# Mutational note on a helical minibinder to a Methanococcales phage integrase

The target is a phage integrase from Methanococcales; the chain shown may be one domain of it.

Target sequence: MTRHYCKDWLTKDELKLFIDTVDSKEHKLFFKMLYGMALRVSELLTIEVKNINLNEGVCKLLDTKTENFQICVIPEWLNEDIFGHIVDNNLKDDDRLFKFKNRTYAWELVKKYTKDAKIHKEFSTHTFRRSRALHLLNDGVPLEKVSKYLRHKSINTTMHYLKITVDDIKKELVKIGDWYDL

Starting binder, a minibinder of 74 residues: ETQFEQYMDWTYKQLEKFFKDSPEMQKLIENARNTDNAKEMIKYLEKLEKMLKSGARIKRLIRLFIKYIRKMAK

In silico complex, binder last:
């Protein structure tokens, strides 16, 4: 088995197992959004219906320090589930998308579903967001675009966040057969 | 613009895309989109839904949209 189990991220197979184990449509959407949109739990808990633009495929996140909105991308495969959630729960424009009590409640859901799925690794509230970033990189998305997807100000923040080192770069040069004969 | 208008535009785009090869279905969608009357809009959408096989993926979206229109018409 060549799969690497690191405590801060899930493989695509582990992610699917986790999501399939979730038996609440609301909780399932919550985790699908954390992963798909690379959200922090704190960010998702602040999203209101009016912040979601399905036509443009974006969600506005208010940056309280600058009073400007950051743009969060909504993958197309989330659109119908988000719309259905809004309709089924009679949510109005100023309603929060999820009325969970706090971050602690969200964390308790993570612990419950990792136990139910029999995933024996440590999770954090950033596990889904980190997994999304790593999956995008592995799928060939350039690091600078992953950095923007995560809403990082600097690519250096993303490199630190994903624990990208000089050694990782050296391995890539060897893999592509880089030349010195210049 | 408004959240209602945005969700309506998004939904109609999904329907137009799904039914791109059916002139009959496109006409129903166009009629629904061009009316200002919620009951009339729902009538066109219900006709569109009834023309589909029971397993068609798009039926869920049509039912959600009808439900949404009814709630917003109150």
């Amino acid at each position: 088995m060549t799969r690497h189990y690191c405590k801060d991220w899930l493989t695509k197979d582990e992610l699917k197992l986790f999501i399939d184990t979730v038996d609440s449509k609301e909780h399932k959407l919550f985790f699908k959004m954390l992963y798909g949109m690379a959200l922090r739990v704190s960010e998702l808990l602040t999203i209101e219906v009016k912040n979601i633009n399905l036509n443009e495929g974006v969600c506005k996140l208010l940056d309280t320090k600058t009073e400007n909105f950051q743009i969060c991308v909504i993958p197309e495969w989330l659109n119908e589930d988000i719309f259905g959630h809004i309709v089924d729960n009679n949510l109005k424009d100023d309603d929060r998308l999820f009325k969970f009590k706090n971050r602690t409640y969200a964390w308790e859901l993570v612990k419950k579903y990792t136990k139910d799925a029999k995933i024996h690794k440590e999770f954090s509230t950033h596990t889904f967001r980190r997994s999304r970033a790593l999956h995008l990189l592995n799928d060939g998305v350039p690091l600078e675009k992953v950095s923007k997807y995560l809403r990082h100000k600097s690519i250096n923040t993303t490199m630190h966040y994903l624990k990208i080192t000089v050694d990782d770069i050296k391995k890539e040069l060897v893999k592509i057969g880089d030349w010195y004969d210049l | 613009e408004t959240q209602f208008e945005q969700y309506m535009d998004w939904t109609y785009k999904q329907l137009e895309k799904f039914f791109k090869d059916s002139p009959e279905m496109q006409k129903l969608i166009e009629n629904a989109r061009n009316t200002d009357n919620a009951k009339e809009m729902i009538k066109y959408l219900e006709k569109l839904e009834k023309m589909l096989k029971s397993g068609a993926r798009i039926k869920r979206l049509i039912r959600l949209f009808i439900k949404y229109i009814r709630k917003m018409a109150k």

All structures here are computed models, and the effects on binding are estimates drawn from them that no experiment has yet tested.

## Mutant 1: alanine in place of Thr11

The first baseline is the starting binder. Its Thr11, on helix 1, only grazes the target's Phe83. If the binder is given alanine in place of Thr11, it will likely bind the target better, so the mutation is carried forward. Ala11 makes no lasting contact with the target. The contact given up is too slight to explain the gain.

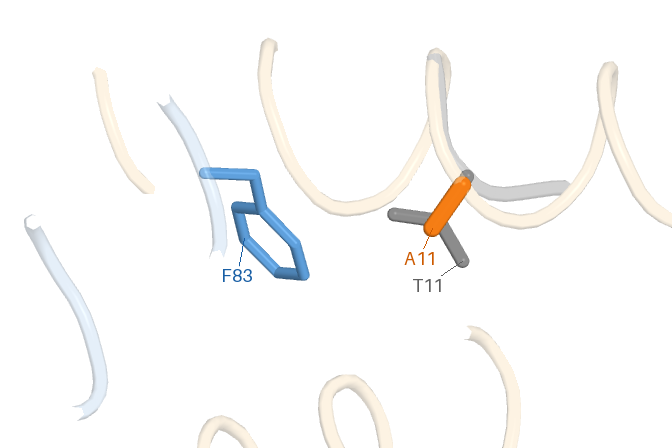
Close-up of alanine in place of Thr11, with the old side chain in gray, the new one in orange and the target's Phe83 in blue. Throughout, dashed lines are the polar contacts of just the one model drawn; the discussion ignores those that don't recur across predictions.

## Mutant 2: threonine in place of Gln6

Gln6 is on helix 1. Its side chain hydrogen-bonds to the backbone of the target's Ile52, Leu54 and Asn55 and lies against Asn53, while its own backbone hydrogen-bonds to Asn55. The predicted outcome of threonine in place of Gln6 for engagement of the target is a loss, and the baseline stands. Only the backbone hydrogen bond to Asn55 remains. Threonine is shorter and has no amide, which probably costs the side-chain hydrogen bonds to the loop.

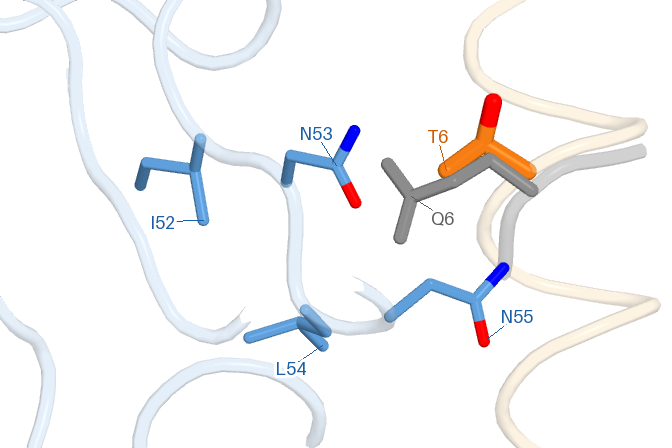
Close-up of threonine in place of Gln6, with the target's Ile52, Asn53, Leu54 and Asn55.

## Mutant 3: serine in place of Gln14

Gln14, also on helix 1, makes only marginal contact with the target's Glu76. Relative to the baseline, serine in place of Gln14 is predicted to bind better, and the baseline now carries both Ala11 and Ser14. The smaller Ser14 has no steady contact with the target. As at position 11, the contacts leave the gain unexplained.

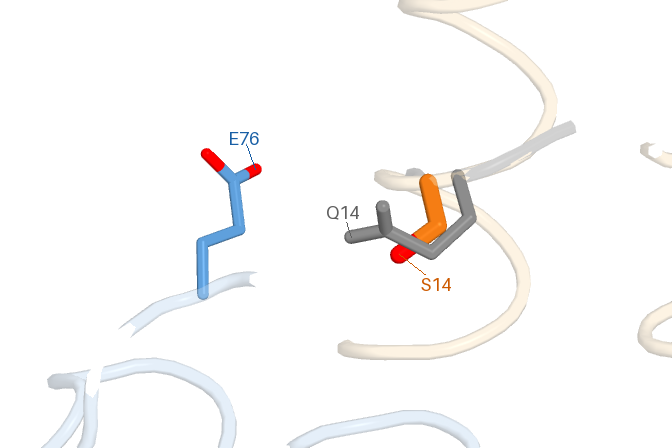
Close-up of serine in place of Gln14, with the target's Glu76.

## Mutant 4: threonine in place of Gln6, with Ser14 present

The same mutation is now made beside Ser14. Gln6 still has its side-chain hydrogen bonds to the backbone of the target's Ile52, Leu54 and Asn55, its contact with Asn53 and its backbone hydrogen bond to Asn55. For the threonine variant, predicted affinity for the target relative to the baseline falls, and the mutation is dropped. Thr6 now touches only Asn53, and the binder's Tyr7 loses a hydrogen bond to the backbone of the target's Val49. The missing amide is again the likely reason.

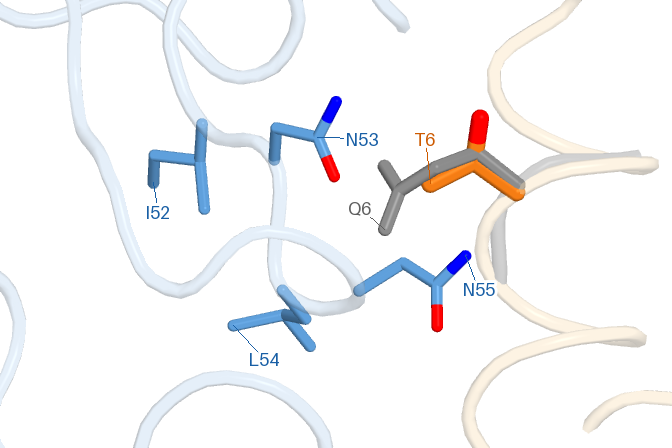
Close-up of threonine in place of Gln6 in the Ser14 background, with the target's Ile52, Asn53, Leu54 and Asn55.

## Mutant 5: histidine in place of Tyr68

Tyr68, on helix 4, lies against the target's Phe83 and Val87. If the binder is given histidine in place of Tyr68, it will likely bind the target worse, so tyrosine stays. His68 touches the same two residues, but the binder's Lys71 loses its hydrogen bond to the target's Asn90. Histidine's ring is smaller and more polar, and may suit this nonpolar pair less well.

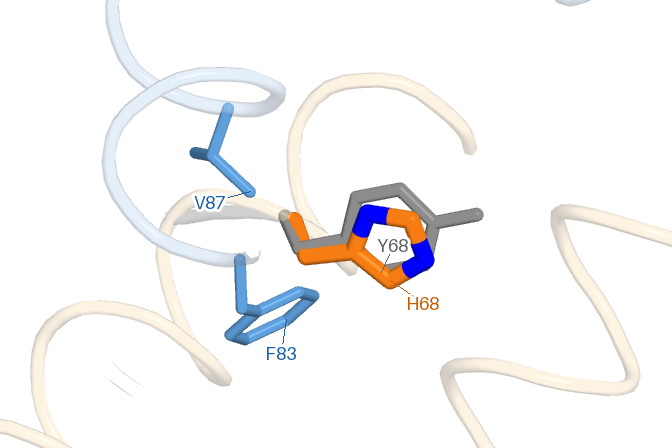
Close-up of histidine in place of Tyr68, with the target's Phe83 and Val87.

## Mutant 6: alanine in place of Glu1

Glu1 sits in the loop at the binder's start and has only a faint contact with the target's Asn55. The predicted outcome of alanine in place of Glu1 for engagement of the target is no real change, and the baseline keeps Glu1. Ala1 has no steady contact with the target. So little is lost that a neutral result is unsurprising.

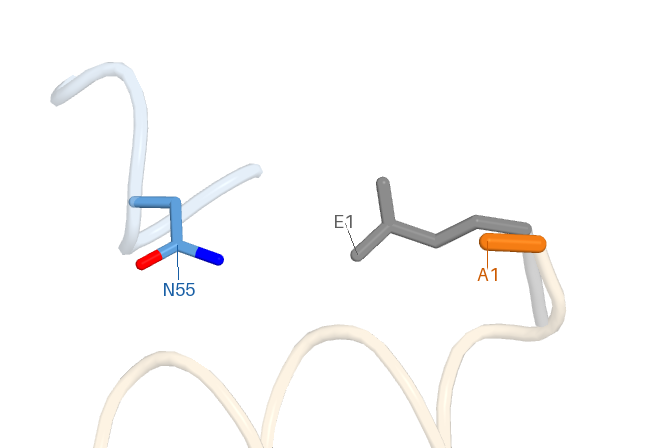
Close-up of alanine in place of Glu1, with the target's Asn55.

## Mutant 7: leucine in place of Trp10

Trp10, on helix 1, lies against the target's Leu54, Asn55, Asn79 and Phe83, and its backbone hydrogen-bonds to Asn55. Relative to the baseline, leucine in place of Trp10 is predicted to bind much worse, and tryptophan is retained. The model no longer settles on a reliable placement of the binder, so no new contacts can be described. Leucine is smaller and not aromatic, and probably cannot replace the broad surface of tryptophan.

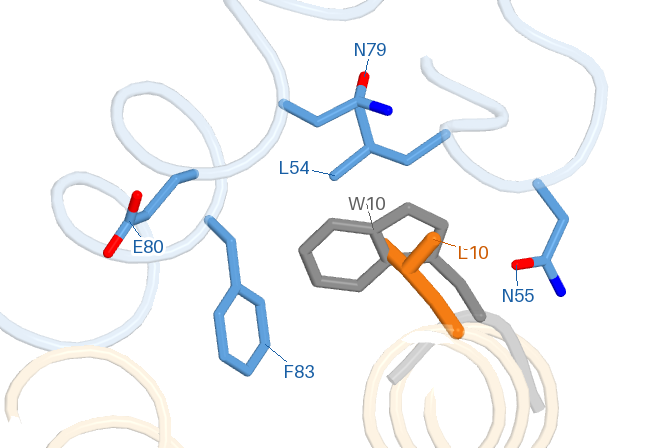
Close-up of leucine in place of Trp10, with the target's Leu54, Asn55, Asn79, Glu80 and Phe83.

## Mutant 8: tryptophan in place of Lys67

Lys67, on helix 4, lies against the target's Val87 and forms a salt bridge with Asp88. For the tryptophan variant, predicted affinity for the target relative to the baseline falls sharply, and lysine stays. Trp67 still touches Val87 but cannot pair with Asp88. On helix 1, Gln3 loses its contact with the target's Lys50, Gln6 a hydrogen bond to the backbone of Asn55, and Tyr7 one to the backbone of Val49. Loss of the positive charge beside an acidic residue is a likely contributor.

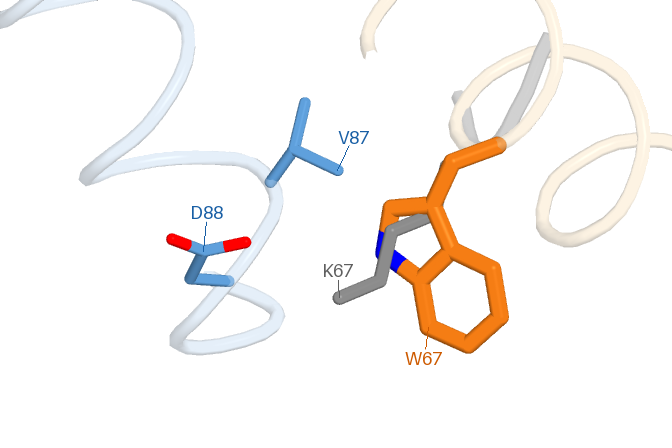
Close-up of tryptophan in place of Lys67, with the target's Val87 and Asp88.

## Mutant 9: tyrosine in place of Gln6

The baseline's Gln6 holds the target's loop through side-chain hydrogen bonds to the backbone of Ile52, Leu54 and Asn55, contact with Asn53, and a backbone hydrogen bond to Asn55. If the binder is given tyrosine in place of Gln6, it will likely bind the target much worse, so the mutation is rejected. Tyr6 keeps only the backbone hydrogen bond to Asn55, and neighboring Tyr7 loses its hydrogen bond to the backbone of the target's Val49. Tyrosine is larger but, like threonine, lacks the amide that this loop appears to favor.

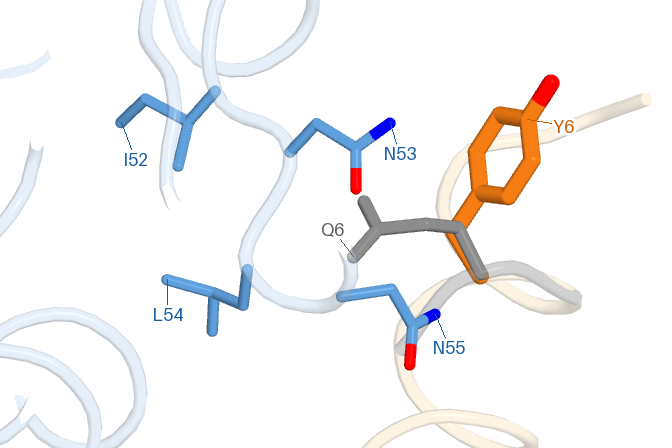
Close-up of tyrosine in place of Gln6, with the target's Ile52, Asn53, Leu54 and Asn55.

## Mutant 10: leucine in place of Tyr68

Tyr68 again starts in contact with the target's Phe83 and Val87. The predicted outcome of leucine in place of Tyr68 for engagement of the target is a large loss, and the baseline is unchanged. Leu68 touches both residues too, so the list of contacts does not explain the drop. Leucine has neither an aromatic ring nor a hydroxyl, and the loss of one or both may matter.

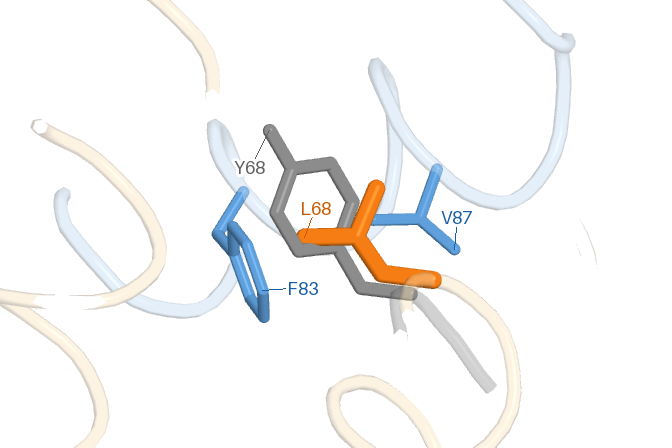
Close-up of leucine in place of Tyr68, with the target's Phe83 and Val87.

## Mutant 11: tyrosine in place of Phe65

Phe65, on helix 4, just brushes the target's Phe83. Relative to the baseline, tyrosine in place of Phe65 is predicted to bind worse, and phenylalanine stays. Tyr65 actually makes fuller contact with Phe83, so contact alone does not account for the result. The added polar hydroxyl may be unwelcome here.

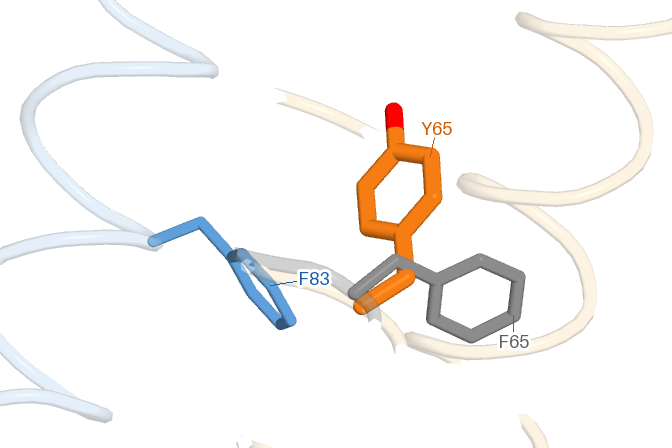
Close-up of tyrosine in place of Phe65, with the target's Phe83.

## Mutant 12: methionine in place of Leu64

Leu64, on helix 4, lies against the target's Phe83 and Gly84. For the methionine variant, predicted affinity for the target relative to the baseline falls, and leucine is kept. Met64 holds both contacts and adds Glu80, which the binder's Trp10 now reaches as well. These extra contacts do not explain the loss.

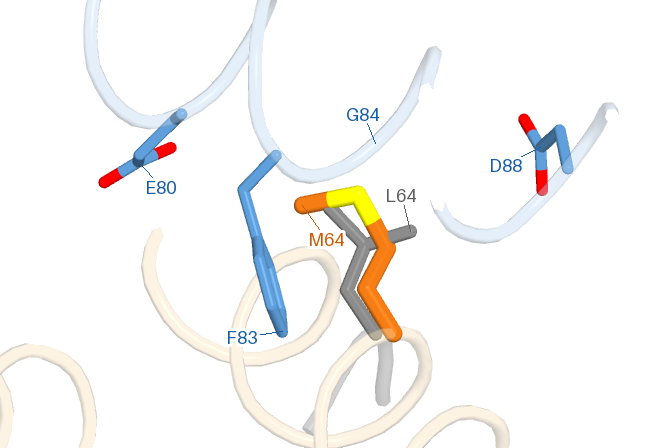
Close-up of methionine in place of Leu64, with the target's Glu80, Phe83, Gly84 and Asp88.

## Mutant 13: glutamate in place of Asp9

Asp9, on helix 1, hydrogen-bonds to the target's Asn55. If the binder is given glutamate in place of Asp9, it will likely bind the target better, and the baseline now carries Glu9, Ala11 and Ser14. Glu9 lies against Asn55 instead. The binder's Lys13 gains a hydrogen bond to Asn55 and Trp10 gains contact with Glu80, while Tyr7 loses its hydrogen bond to the backbone of Val49 and its contacts with Val49 and Ile86. The charge is unchanged, so the longer side chain may be what helps, though the contacts shift both ways.

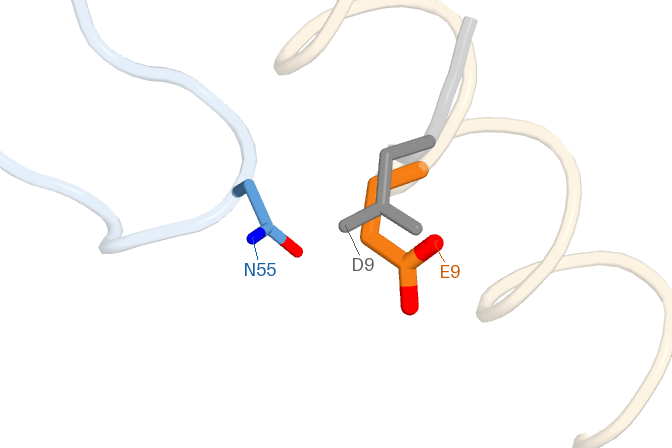
Close-up of glutamate in place of Asp9, with the target's Asn55.

## Mutant 14: methionine in place of Trp10

In the new baseline, Trp10 touches the target's Leu54, Asn55, Asn79, Glu80 and Phe83. The predicted outcome of methionine in place of Trp10 for engagement of the target is a large loss, and tryptophan remains. Met10 keeps all of these contacts except Glu80. Elsewhere, Tyr7 gains contact with the target's Ile86 and Gln3 loses Lys50. Like leucine, methionine lacks tryptophan's large aromatic surface, the likeliest reason for the drop.

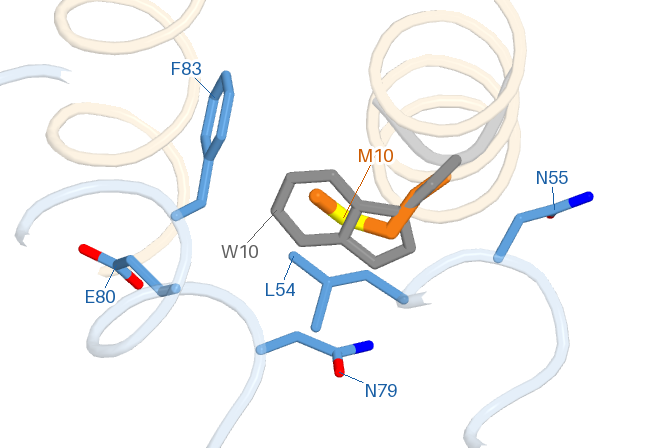
Close-up of methionine in place of Trp10, with the target's Leu54, Asn55, Asn79, Glu80 and Phe83.

## Mutant 15: threonine in place of Gln6, with Glu9 present

Beside Glu9, Gln6 keeps its side-chain hydrogen bonds to the backbone of the target's Ile52, Leu54 and Asn55 and its contact with Asn53, but no longer has the backbone hydrogen bond. Relative to the baseline, threonine in place of Gln6 is predicted to bind worse, and glutamine stays. Thr6 touches Asn53 and Asn55 without hydrogen-bonding to either. Tyr7 gains contact with the target's Ile86, while Lys13 loses its hydrogen bond to Asn55. Loss of the amide's hydrogen bonds remains the likely reason.

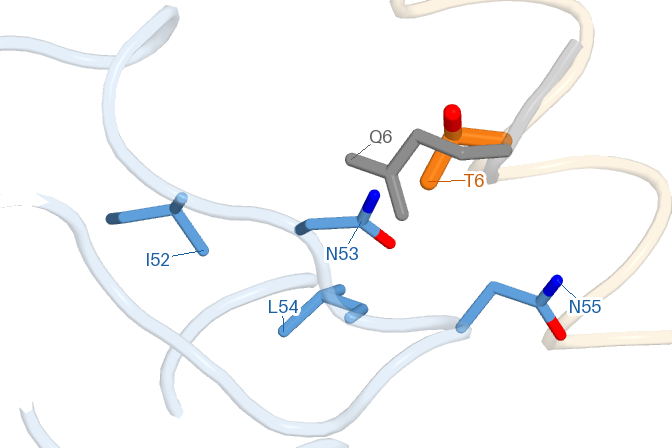
Close-up of threonine in place of Gln6 in the Glu9 background, with the target's Ile52, Asn53, Leu54 and Asn55.

## Mutant 16: aspartate in place of Leu64

Leu64 is still against the target's Phe83 and Gly84. For the aspartate variant, predicted affinity for the target relative to the baseline falls, and leucine stays. Asp64 touches the same residues but brings a negative charge near the target's Asp88. The binder's Arg60 loses its contact and salt bridge with Glu80, and Lys71 its hydrogen bond to the backbone of Val87; Tyr7 gains Val49 and Ile86, and Leu61 gains Phe83. Repulsion between like charges probably contributes.

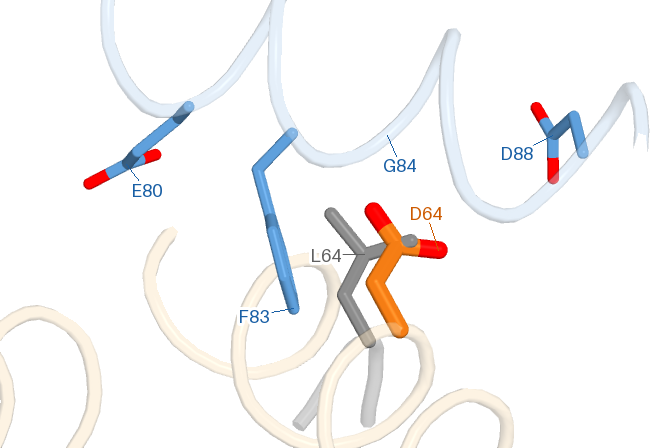
Close-up of aspartate in place of Leu64, with the target's Glu80, Phe83, Gly84 and Asp88.

## Mutant 17: glutamine in place of Lys71

Lys71, on helix 4, lies against the target's Val87, and its side chain hydrogen-bonds to the backbone of Val87 and to Asn90. If the binder is given glutamine in place of Lys71, it will likely bind the target no differently, and the baseline keeps lysine. Gln71 retains the hydrogen bond to the backbone of Val87 and touches Val87 and Asn90. Tyr7 gains contact with the target's Val49 and Ile86, and Leu61 with Phe83. Both side chains are polar and can hydrogen-bond, which may be enough here.

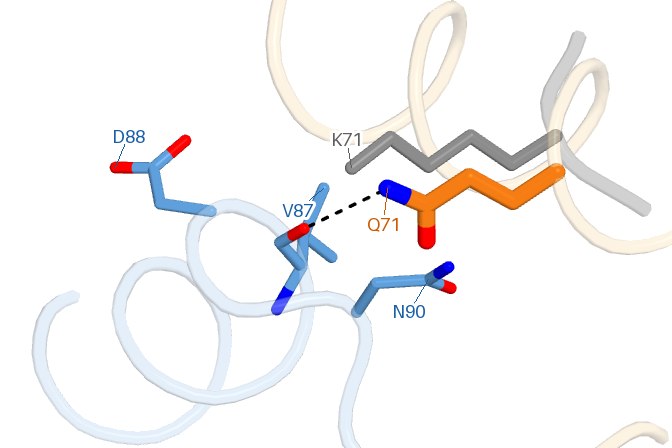
Close-up of glutamine in place of Lys71, with the target's Val87, Asp88 and Asn90.

## The overall best design

The best design is the baseline set by mutant 13, with Glu9, Ala11 and Ser14 together. It is predicted to bind much better than the starting binder.

Final binder sequence: ETQFEQYMEWAYKSLEKFFKDSPEMQKLIENARNTDNAKEMIKYLEKLEKMLKSGARIKRLIRLFIKYIRKMAK

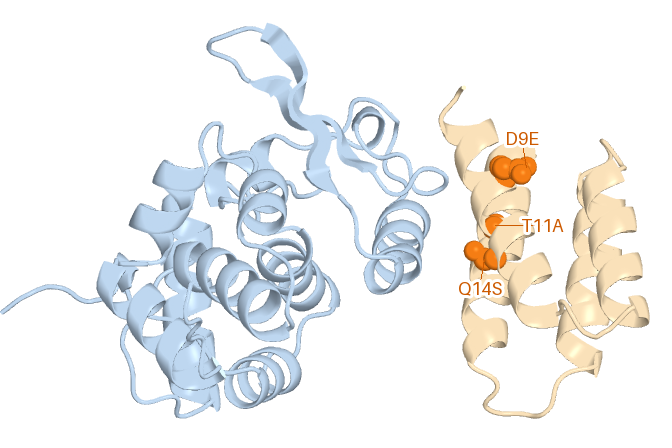
The whole final complex, with the target in pale blue, the binder in pale orange, and the side chains that differ from the start as orange spheres.

## What this target wants from a binder

The predictions favor a two-helix grip centered on the target's Phe83. On helix 1, position 10 calls for tryptophan: leucine and methionine are both predicted to be much worse. Position 6 calls for glutamine, whose side chain can hydrogen-bond to the backbone of the loop from Ile52 to Asn55. Threonine falls short in three backgrounds, and tyrosine falls further.

On helix 4, position 68 favors tyrosine over histidine and, more strongly, over leucine. Position 64 favors leucine; aspartate brings unwanted charge, while the loss with methionine remains unexplained. Phenylalanine is preferred to tyrosine at position 65. Position 67 favors lysine, which can pair with the target's Asp88, though only tryptophan has been tried against it. Arg60 also pairs with the acidic Glu80 and Asp81, but no replacement tests its importance. Position 71 seems to accept either lysine or glutamine.

Residues at the margin leave more freedom. Alanine at 11, serine at 14 and glutamate at 9 are each favored, for reasons the contacts do not settle, and position 1 tolerates alanine. The predictions advise against giving up the tryptophan at 10, the tyrosine at 68, the amide at 6 or the positive charge at 67, and against adding negative charge near Asp88. They also caution that a longer list of contacts need not mean a higher predicted affinity.